The target was a histidine kinase from the Pseudonocardiaceae, possibly a single domain of the protein. Its site was a helical surface mixing leucines and alanines with polar and charged side chains, and the binder was a nanobody, numbered here sequentially along its chain.

Target: MTGFLRRTLRWINARPTRLRDPGAVFSQRREELEQVLHDGPALRASSLALELALISMSANDPSLRARIDTAQTGVQQMLDELRNLGERLYPPVLRSSGIESAVRTVAEKQRVLLTLDVLSGESDLITQSRACLLIADHLRSLRPGTAATVKVRGSRKFVRVSITHQVQDQPEPKRHWAVIRCG

Starting nanobody: QVQLVESGGGLVQAGGSLRLSCAASESTSSFFALGWFRQAPGPEREFVATIIVRIGKAYYRNSVKGRFTISRDNAKNTVYLQMNNMKPEDTAVYYCAAARYYASVKAESYDYWGQGTQVTVSS

Folding the sequences together gives this model.
């Protein structure tokens, strides 16, 4: 009885799980929302942070400077929150440096021990964004310290993603996959 | 991979002028801010100037305000620092920096950096 249940549960847990492709529309919406954060509140908070810092440098009254420094700390915390939210919506590194750099950045922030192997052909940026968001969202669900292997294989028609990682207290790694149609 | 390459550093006499350039490997419009920092002998990199790309507003360290001007040429993907009425205390390695998401006077808010160019102001 115990062996049957354990074998059945192990089989269920060992099966590769399909990750959902967010689709082009939802991926584009996440990019647009990140742009709204970038062009709106991040711009205003950065301008405020710069003005406060410059005012602090010219202030002679120690009690005024202390109040300005407190406000500066609050604005800096807001900027950190905005950066974190923006990166979770759409990693900006993806646009400038590609999927490999974006995935590594997410893994570093999540403290995932990443092995990354990307052989993507000439897939377009929209397809790369879908793959990147899918991988990033999954990596963010992992516990810090998890070792994970991510493989990306691309053609002009499809991008295949596989993610394999260890699960605490289980000998078998968990496997995930997706196929994203280009276009 | 964003690359920033500074040029225009060198030796100048006190009271003189020097113009630094920083060429970016991608459009400067893709950044939130572009700026200049400097490091003299000592432990920290000092804020000099930054420009917020979308609104074109520039911010300066108080000790250089009125003497230095940051500007950009979007067509050439280049940011400039025009340094006038230079003083010996302006001697430093000058670094170009770019921020993708937000900027402040702290170096940590800038994501990309050049290799630096030496500026020396003699008496």

All structures and binding outcomes were in silico predictions, not measurements. Each trial made several swaps in the parent sequence, the best nanobody up to that point.

## Trial 1: S104T+K106R+S109Q

In CDR3, S104 grazed target L50, while K106 and S109 had no steady partners. For binding, these swaps were predicted to be detrimental. T104 rested against target A49 and L50, and Q109 hydrogen-bonded to target Q76, but the bonds from Y102 to target Q76 and A103 to target S46 disappeared, perhaps outweighing the gains.

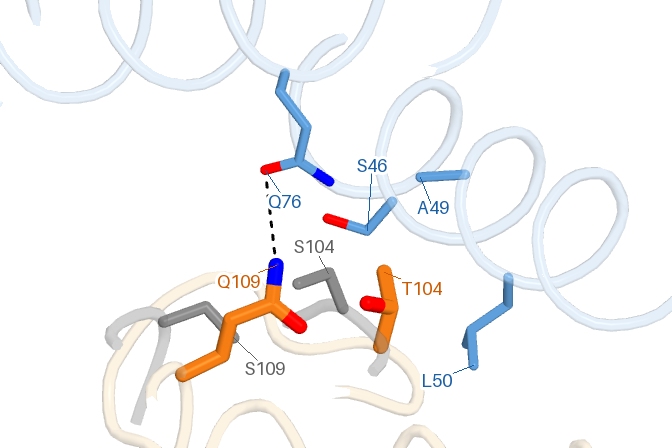
S104T and S109Q near target S46, A49, L50 and Q76, with old side chains gray, new ones orange and target residues blue. Each close-up shows one of several predicted models, with close polar atoms joined by dashes; a bond that most other predictions lack is treated as absent in the text.

## Trial 2: Y59R+R100L

Y59 in CDR2 lay against target L50, E51 and L54; R100 in CDR3 brushed target H38 and S96. The swaps made the nanobody bind far worse in the model. No reliable pose emerged, but arginine may have been a poor cover for two leucines.

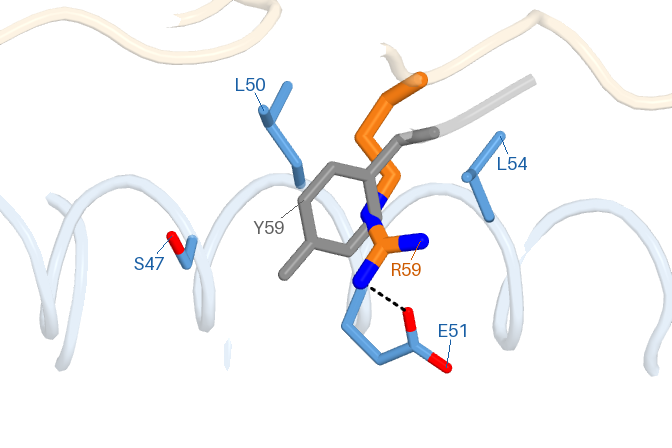
Y59R with target S47, L50, E51 and L54.

## Trial 3: Y59I+Y112M

The same Y59, covering target L50, E51 and L54, was swapped along with Y112, which had no lasting contact. The predicted verdict was strongly unfavorable. The complex could not be modelled confidently; if position 59 was responsible, hydrophobicity alone did not replace the broad ring.

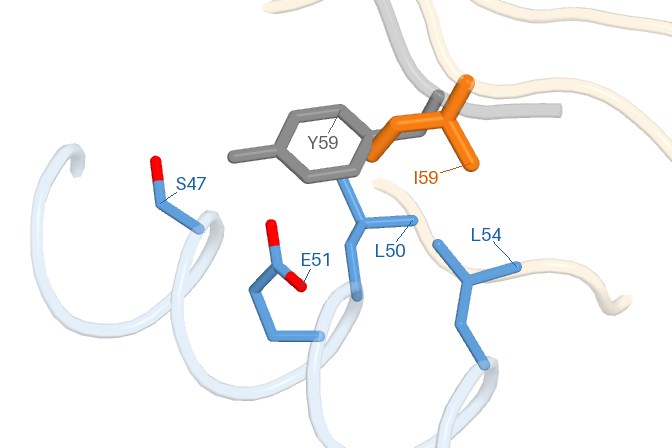
Y59I with target S47, L50, E51 and L54.

## Trial 4: R54H+Y59P+S104G

R54 in CDR2 formed a salt bridge with target D39, Y59 covered the leucine patch, and S104 skimmed target L50. Predicted recognition was poorer than in the parent sequence. The pose was uncertain, though losing both a charge pair and an aromatic ring offered a plausible explanation.

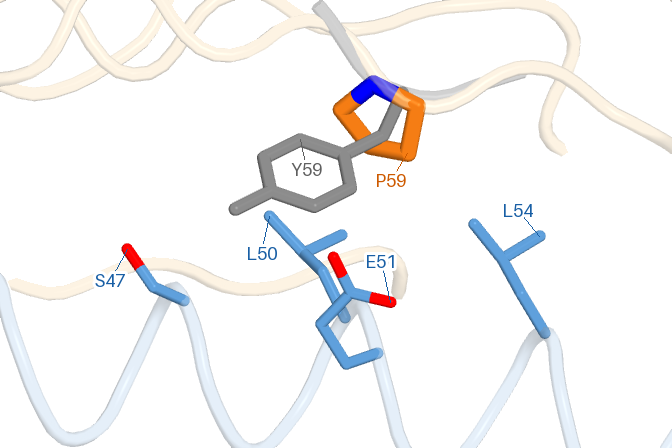
Y59P laid onto the earlier design's pose, beside target S47, L50, E51 and L54.

## Trial 5: T50M+A103Q

The binder's T50 touched target L50, and the backbone of A103 hydrogen-bonded to target S46. This variant seemed, computationally, to bind less strongly than the parent sequence. It had no dependable pose, and either longer side chain might have crowded the helix.

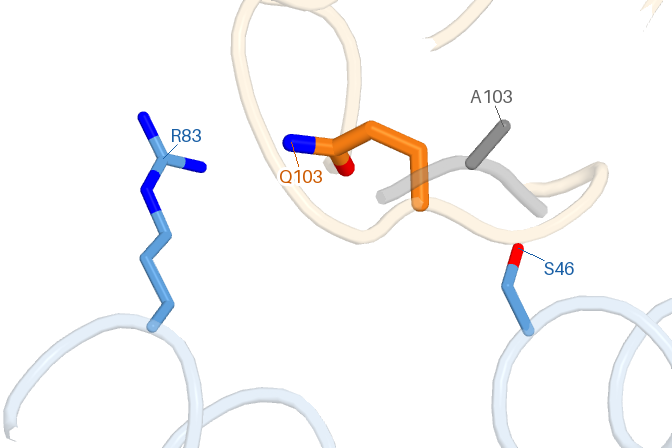
A103Q with target S46 and R83.

## Trial 6: Y102G+S104T

Y102 hydrogen-bonded to target Q76 and D80 and leaned on L79 and R83; S104 just reached target L50. The pair was predicted to be beneficial and became the new parent sequence. G102 kept only faint contacts, but T104 settled against target A49 and Y101 gained a backbone hydrogen bond to target R83. S104T had also appeared in the weaker first variant, so removing the ring may have let the loop seat better.

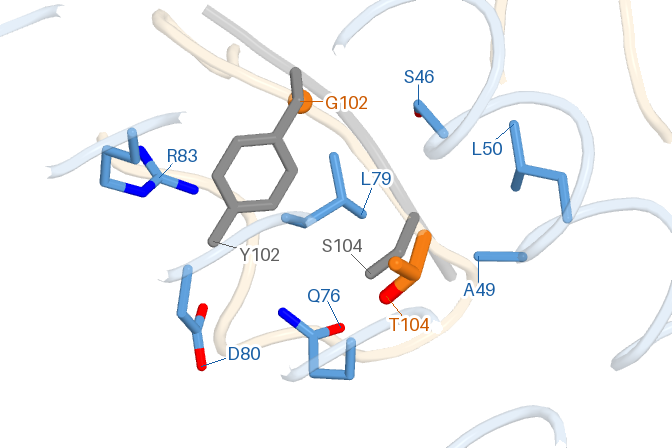
Y102G and S104T with target S46, A49, L50, Q76, L79, D80 and R83.

## Trial 7: F32V+Y101P+G102D

F32 in CDR1 covered target H38, A42, L43 and S46. Y101 contacted target H38, A42, L82 and R83, and G102 lightly met target S46, L79 and R83. The swaps made predicted binding far worse. No trustworthy pose remained, probably reflecting the removal of two central rings at once.

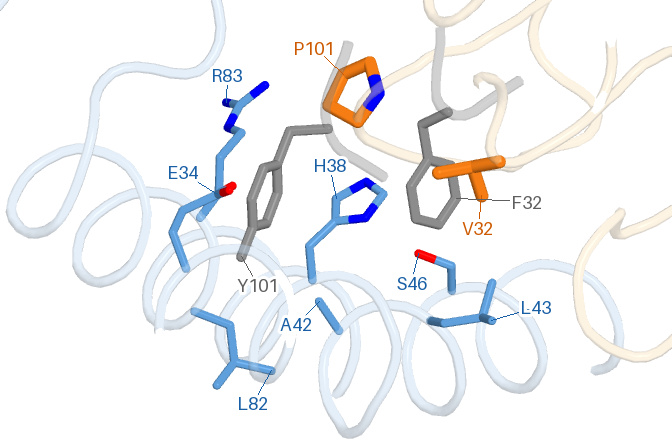
Y101P and F32V with target E34, H38, A42, L43, S46, L82 and R83.

## Trial 8: Y101M+G102Q

Y101 both nestled against and hydrogen-bonded to target L82 and R83, while G102 made only glancing contacts. The computed verdict was unfavorable. Q102 hydrogen-bonded to target R83, but M101 scarcely reached it, and F32 lost target H38 and A42. The tyrosine may have been holding its neighbors in place.

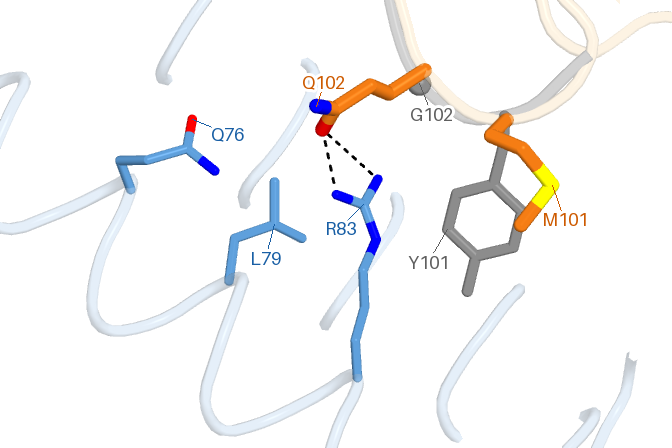
Y101M and G102Q near target Q76, L79 and R83, with the old binder laid onto the new pose.

## Trial 9: R54S+R100K+G102V

R54 paired with target D39, R100 now hydrogen-bonded to target H38 and S96, and G102 skimmed target L79 and its neighbors. Modelled recognition fell below that of the parent sequence. V102 made firmer contact with target L79, but S54 and K100 kept none of those polar links, and Y101 lost its backbone bond to target R83. One hydrophobic gain apparently could not compensate.

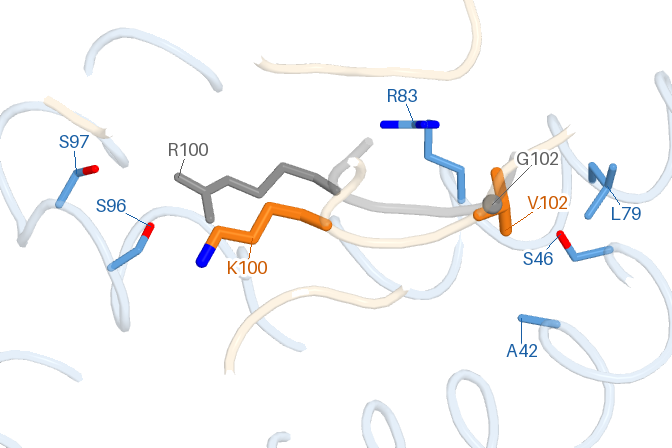
R100K and G102V with target A42, S46, L79, R83, S96 and S97.

## Trial 10: E26Y+A103R+D111S

E26 brushed target S96 and S97, A103 bonded through its backbone to target S46, and D111 had no steady partner. The variant was expected to bind far less strongly than the parent sequence. Its placement was unresolved, but as with glutamine, a long side chain at 103 may not have fitted.

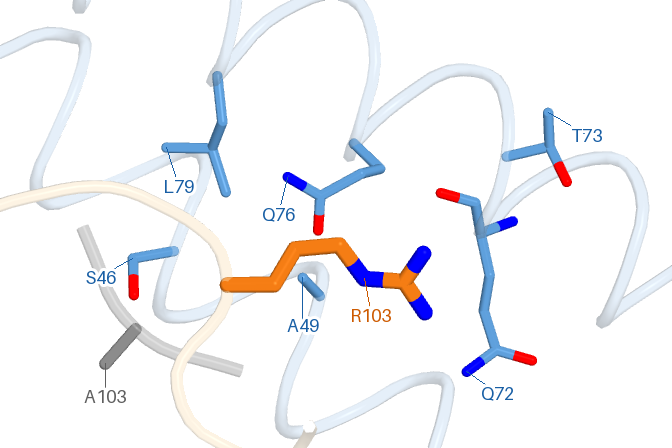
A103R laid onto the earlier design's pose, among target S46, A49, Q72, T73, Q76 and L79.

## Trial 11: T104H+V105F+D111Q

T104 and V105 sat against target A49 and A53, respectively, while D111 lacked a stable contact. These swaps were predicted to be highly detrimental. No convincing pose was found; two rings were possibly too bulky where the binder lay close to alanines.

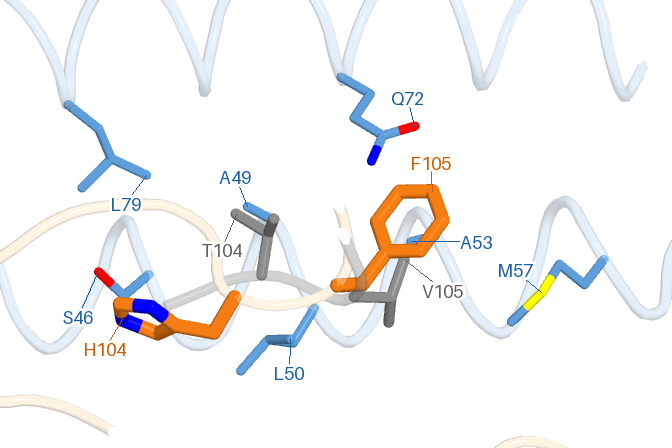
V105F and T104H with target S46, A49, L50, A53, M57, Q72 and L79.

## Trial 12: V105F+S109A

V105 rested on target A53, and S109 had no consistent partner. The swaps made the nanobody bind worse in the model. F105 spread over target L50, A53, L54 and M57, yet I52 lost target L43 and Y101 lost its bond to target L82. The ring may have won local contact by displacing the rest of the binder.

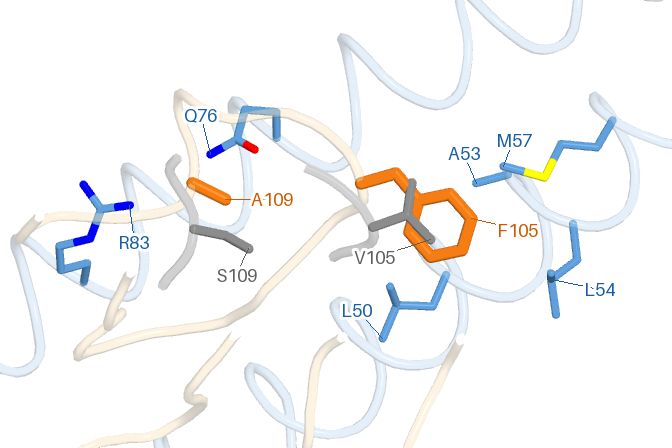
V105F and S109A with target L50, A53, L54, M57, Q76 and R83.

## Trial 13: S30P+F32M+I52L

S30 had no steady contact, F32 covered target H38, A42, L43 and S46, and I52 touched target L43 and L50. The predicted verdict was favorable, and all three were carried forward. P30 made a backbone hydrogen bond to target H38, M32 kept all but S46, and L52 added target S47. R100 also reached target P92, although Y101 lost its bond to target L82. Reshaped hydrophobic side chains and a stiffer CDR1 could each have helped.

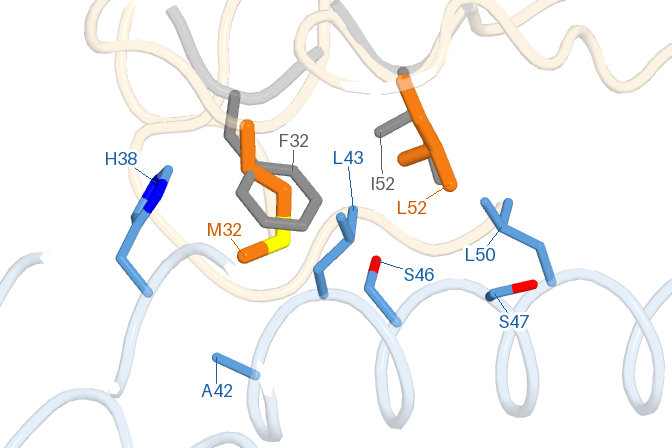
F32M and I52L with target H38, A42, L43, S46, S47 and L50.

## Trial 14: L52A+Y101K

L52 spanned target L43, S47 and L50; Y101 contacted target H38, A42, L82 and R83 and hydrogen-bonded to E34. Predicted recognition was far poorer than in the parent sequence. The pose was undetermined, but both swaps removed hydrophobic surface, and lysine could have brought a positive charge near target R83.

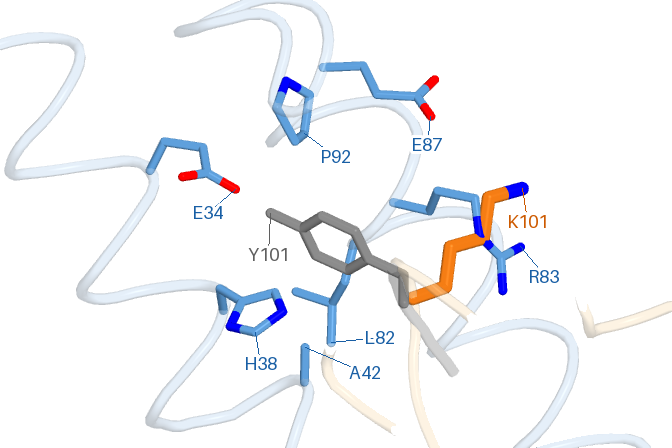
Y101K laid onto the earlier design's pose, among target E34, H38, A42, L82, R83, E87 and P92.

## Trial 15: T28I+R100E+A103G

T28 had no lasting partner, R100 touched target P92 and bonded through its backbone to H38, and A103 held its bond to target S46. The variant was predicted to bind more strongly and became the parent sequence. E100 kept arginine's contacts, added target V93 and hydrogen-bonded to S96. I28 remained unengaged and G103 made only light contact, while V2, F31 and Y101 gained target S97, S96 and P92, respectively. Glutamate may have suited the neighborhood of target R95, and glycine may have allowed a closer approach.

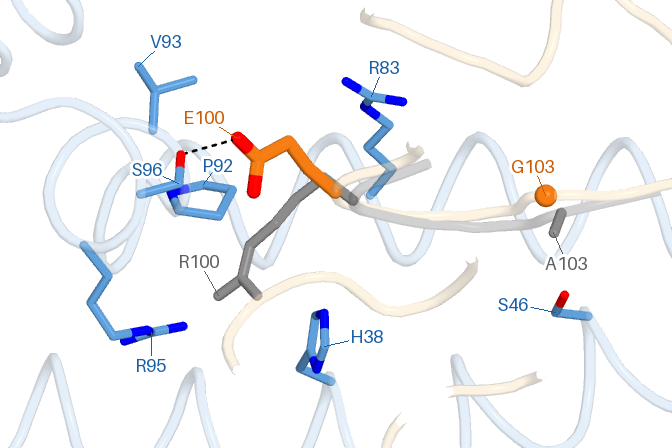
R100E and A103G with target H38, S46, R83, P92, V93, R95 and S96.

## Trial 16: P30S+G103A+T104S

P30 now lay against target R95, G103 grazed target S46 and L50, and T104 touched target A49. These reversions were computed to be detrimental. A103 regained its bond to target S46, but both serines made only faint contacts, and V2 and F31 lost target S97 and S96. That one bond seemed worth less than the wider fit.

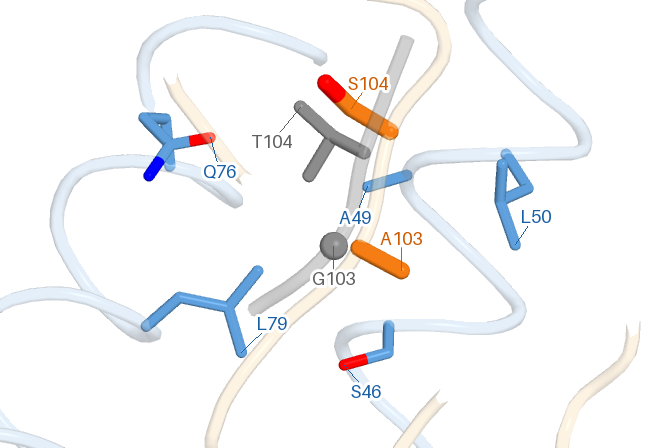
T104S and G103A with target S46, A49, L50, Q76 and L79.

## Trial 17: F31Y+R54H+G103E

F31 leaned on target S96, R54 paired with target D39, and G103 skimmed target S46 and L50. The swaps made modelled binding far worse. H54 exchanged the salt bridge for a hydrogen bond, and Y31 kept only slight contact. E103 bonded to target Q76, but T104 left target A49, again suggesting little room at 103.

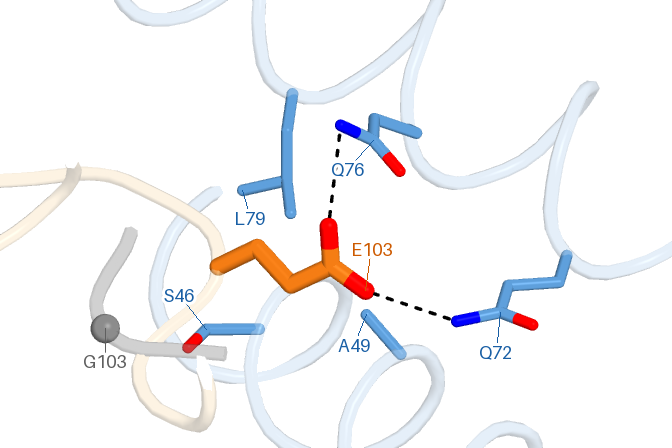
G103E with target S46, A49, Q72, Q76 and L79.

## Trial 18: R54Y+K57R+E100R

R54 and K57 formed salt bridges with target D39 and E51, while E100 engaged target H38, P92, V93 and S96. The predicted verdict was strongly unfavorable. R57 kept its bridge, but Y54 touched target D39 and L43 without one. R100 paired with target E34 yet sat near the like charge of R95, and V2, F31 and Y101 lost their recently gained contacts. The missing bridge and the repulsion probably both contributed.

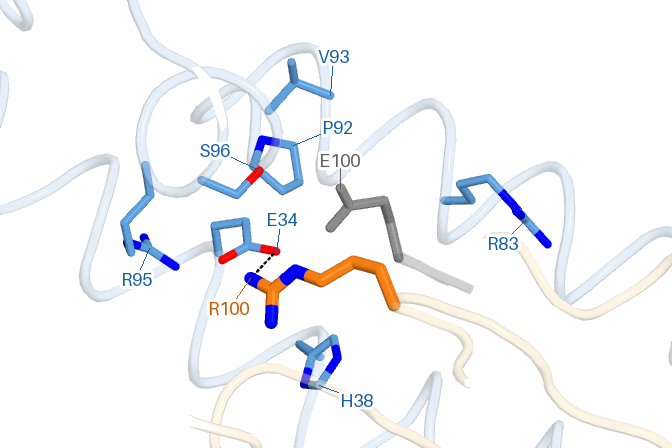
E100R with target E34, H38, R83, P92, V93, R95 and S96.

## The final design and the target's preferences

The best design came from trial 15 and carried T28I+S30P+F32M+I52L+R100E+Y102G+A103G+S104T. It had a confidently modelled interface and was predicted to bind far better than the starting nanobody.

Final nanobody: QVQLVESGGGLVQAGGSLRLSCAASESISPFMALGWFRQAPGPEREFVATILVRIGKAYYRNSVKGRFTISRDNAKNTVYLQMNNMKPEDTAVYYCAAAEYGGTVKAESYDYWGQGTQVTVSS

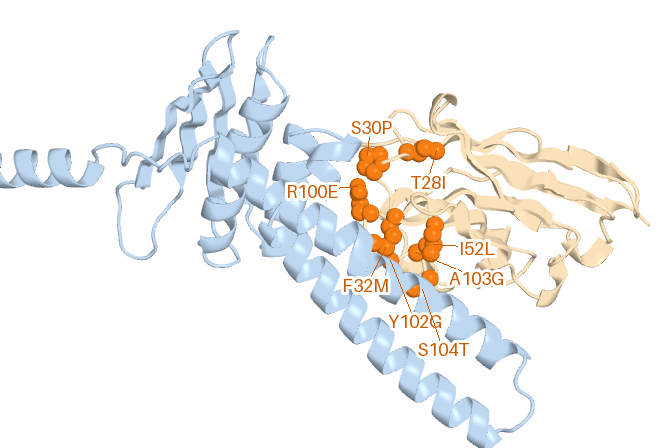
The whole final complex, with the target pale blue, the binder pale orange and side chains that differ from the start as orange spheres.

Because swaps always came in groups, individual preferences remained inferences. The predictions favored two binder tyrosines: Y59 over target S47, L50, E51 and L54, and Y101 among target E34, L37, H38, A42, R83 and P92. Every variant replacing either fared worse. Between them, the hydrophobic M32 and L52 covered target A42, L43 and L50.

At the edges, the predictions favored arginine at binder position 54 opposite target D39, lysine at 57 opposite target E51, and glutamate at 100 near target R95 and S96, with P30 and F31 alongside. In CDR3 they favored glycines at 102 and 103, followed by the compact T104 and V105 against target A49 and A53. The changes to avoid were adding bulk along that stretch, removing either tyrosine, breaking the salt bridge to target D39 and placing a positive charge beside target R95.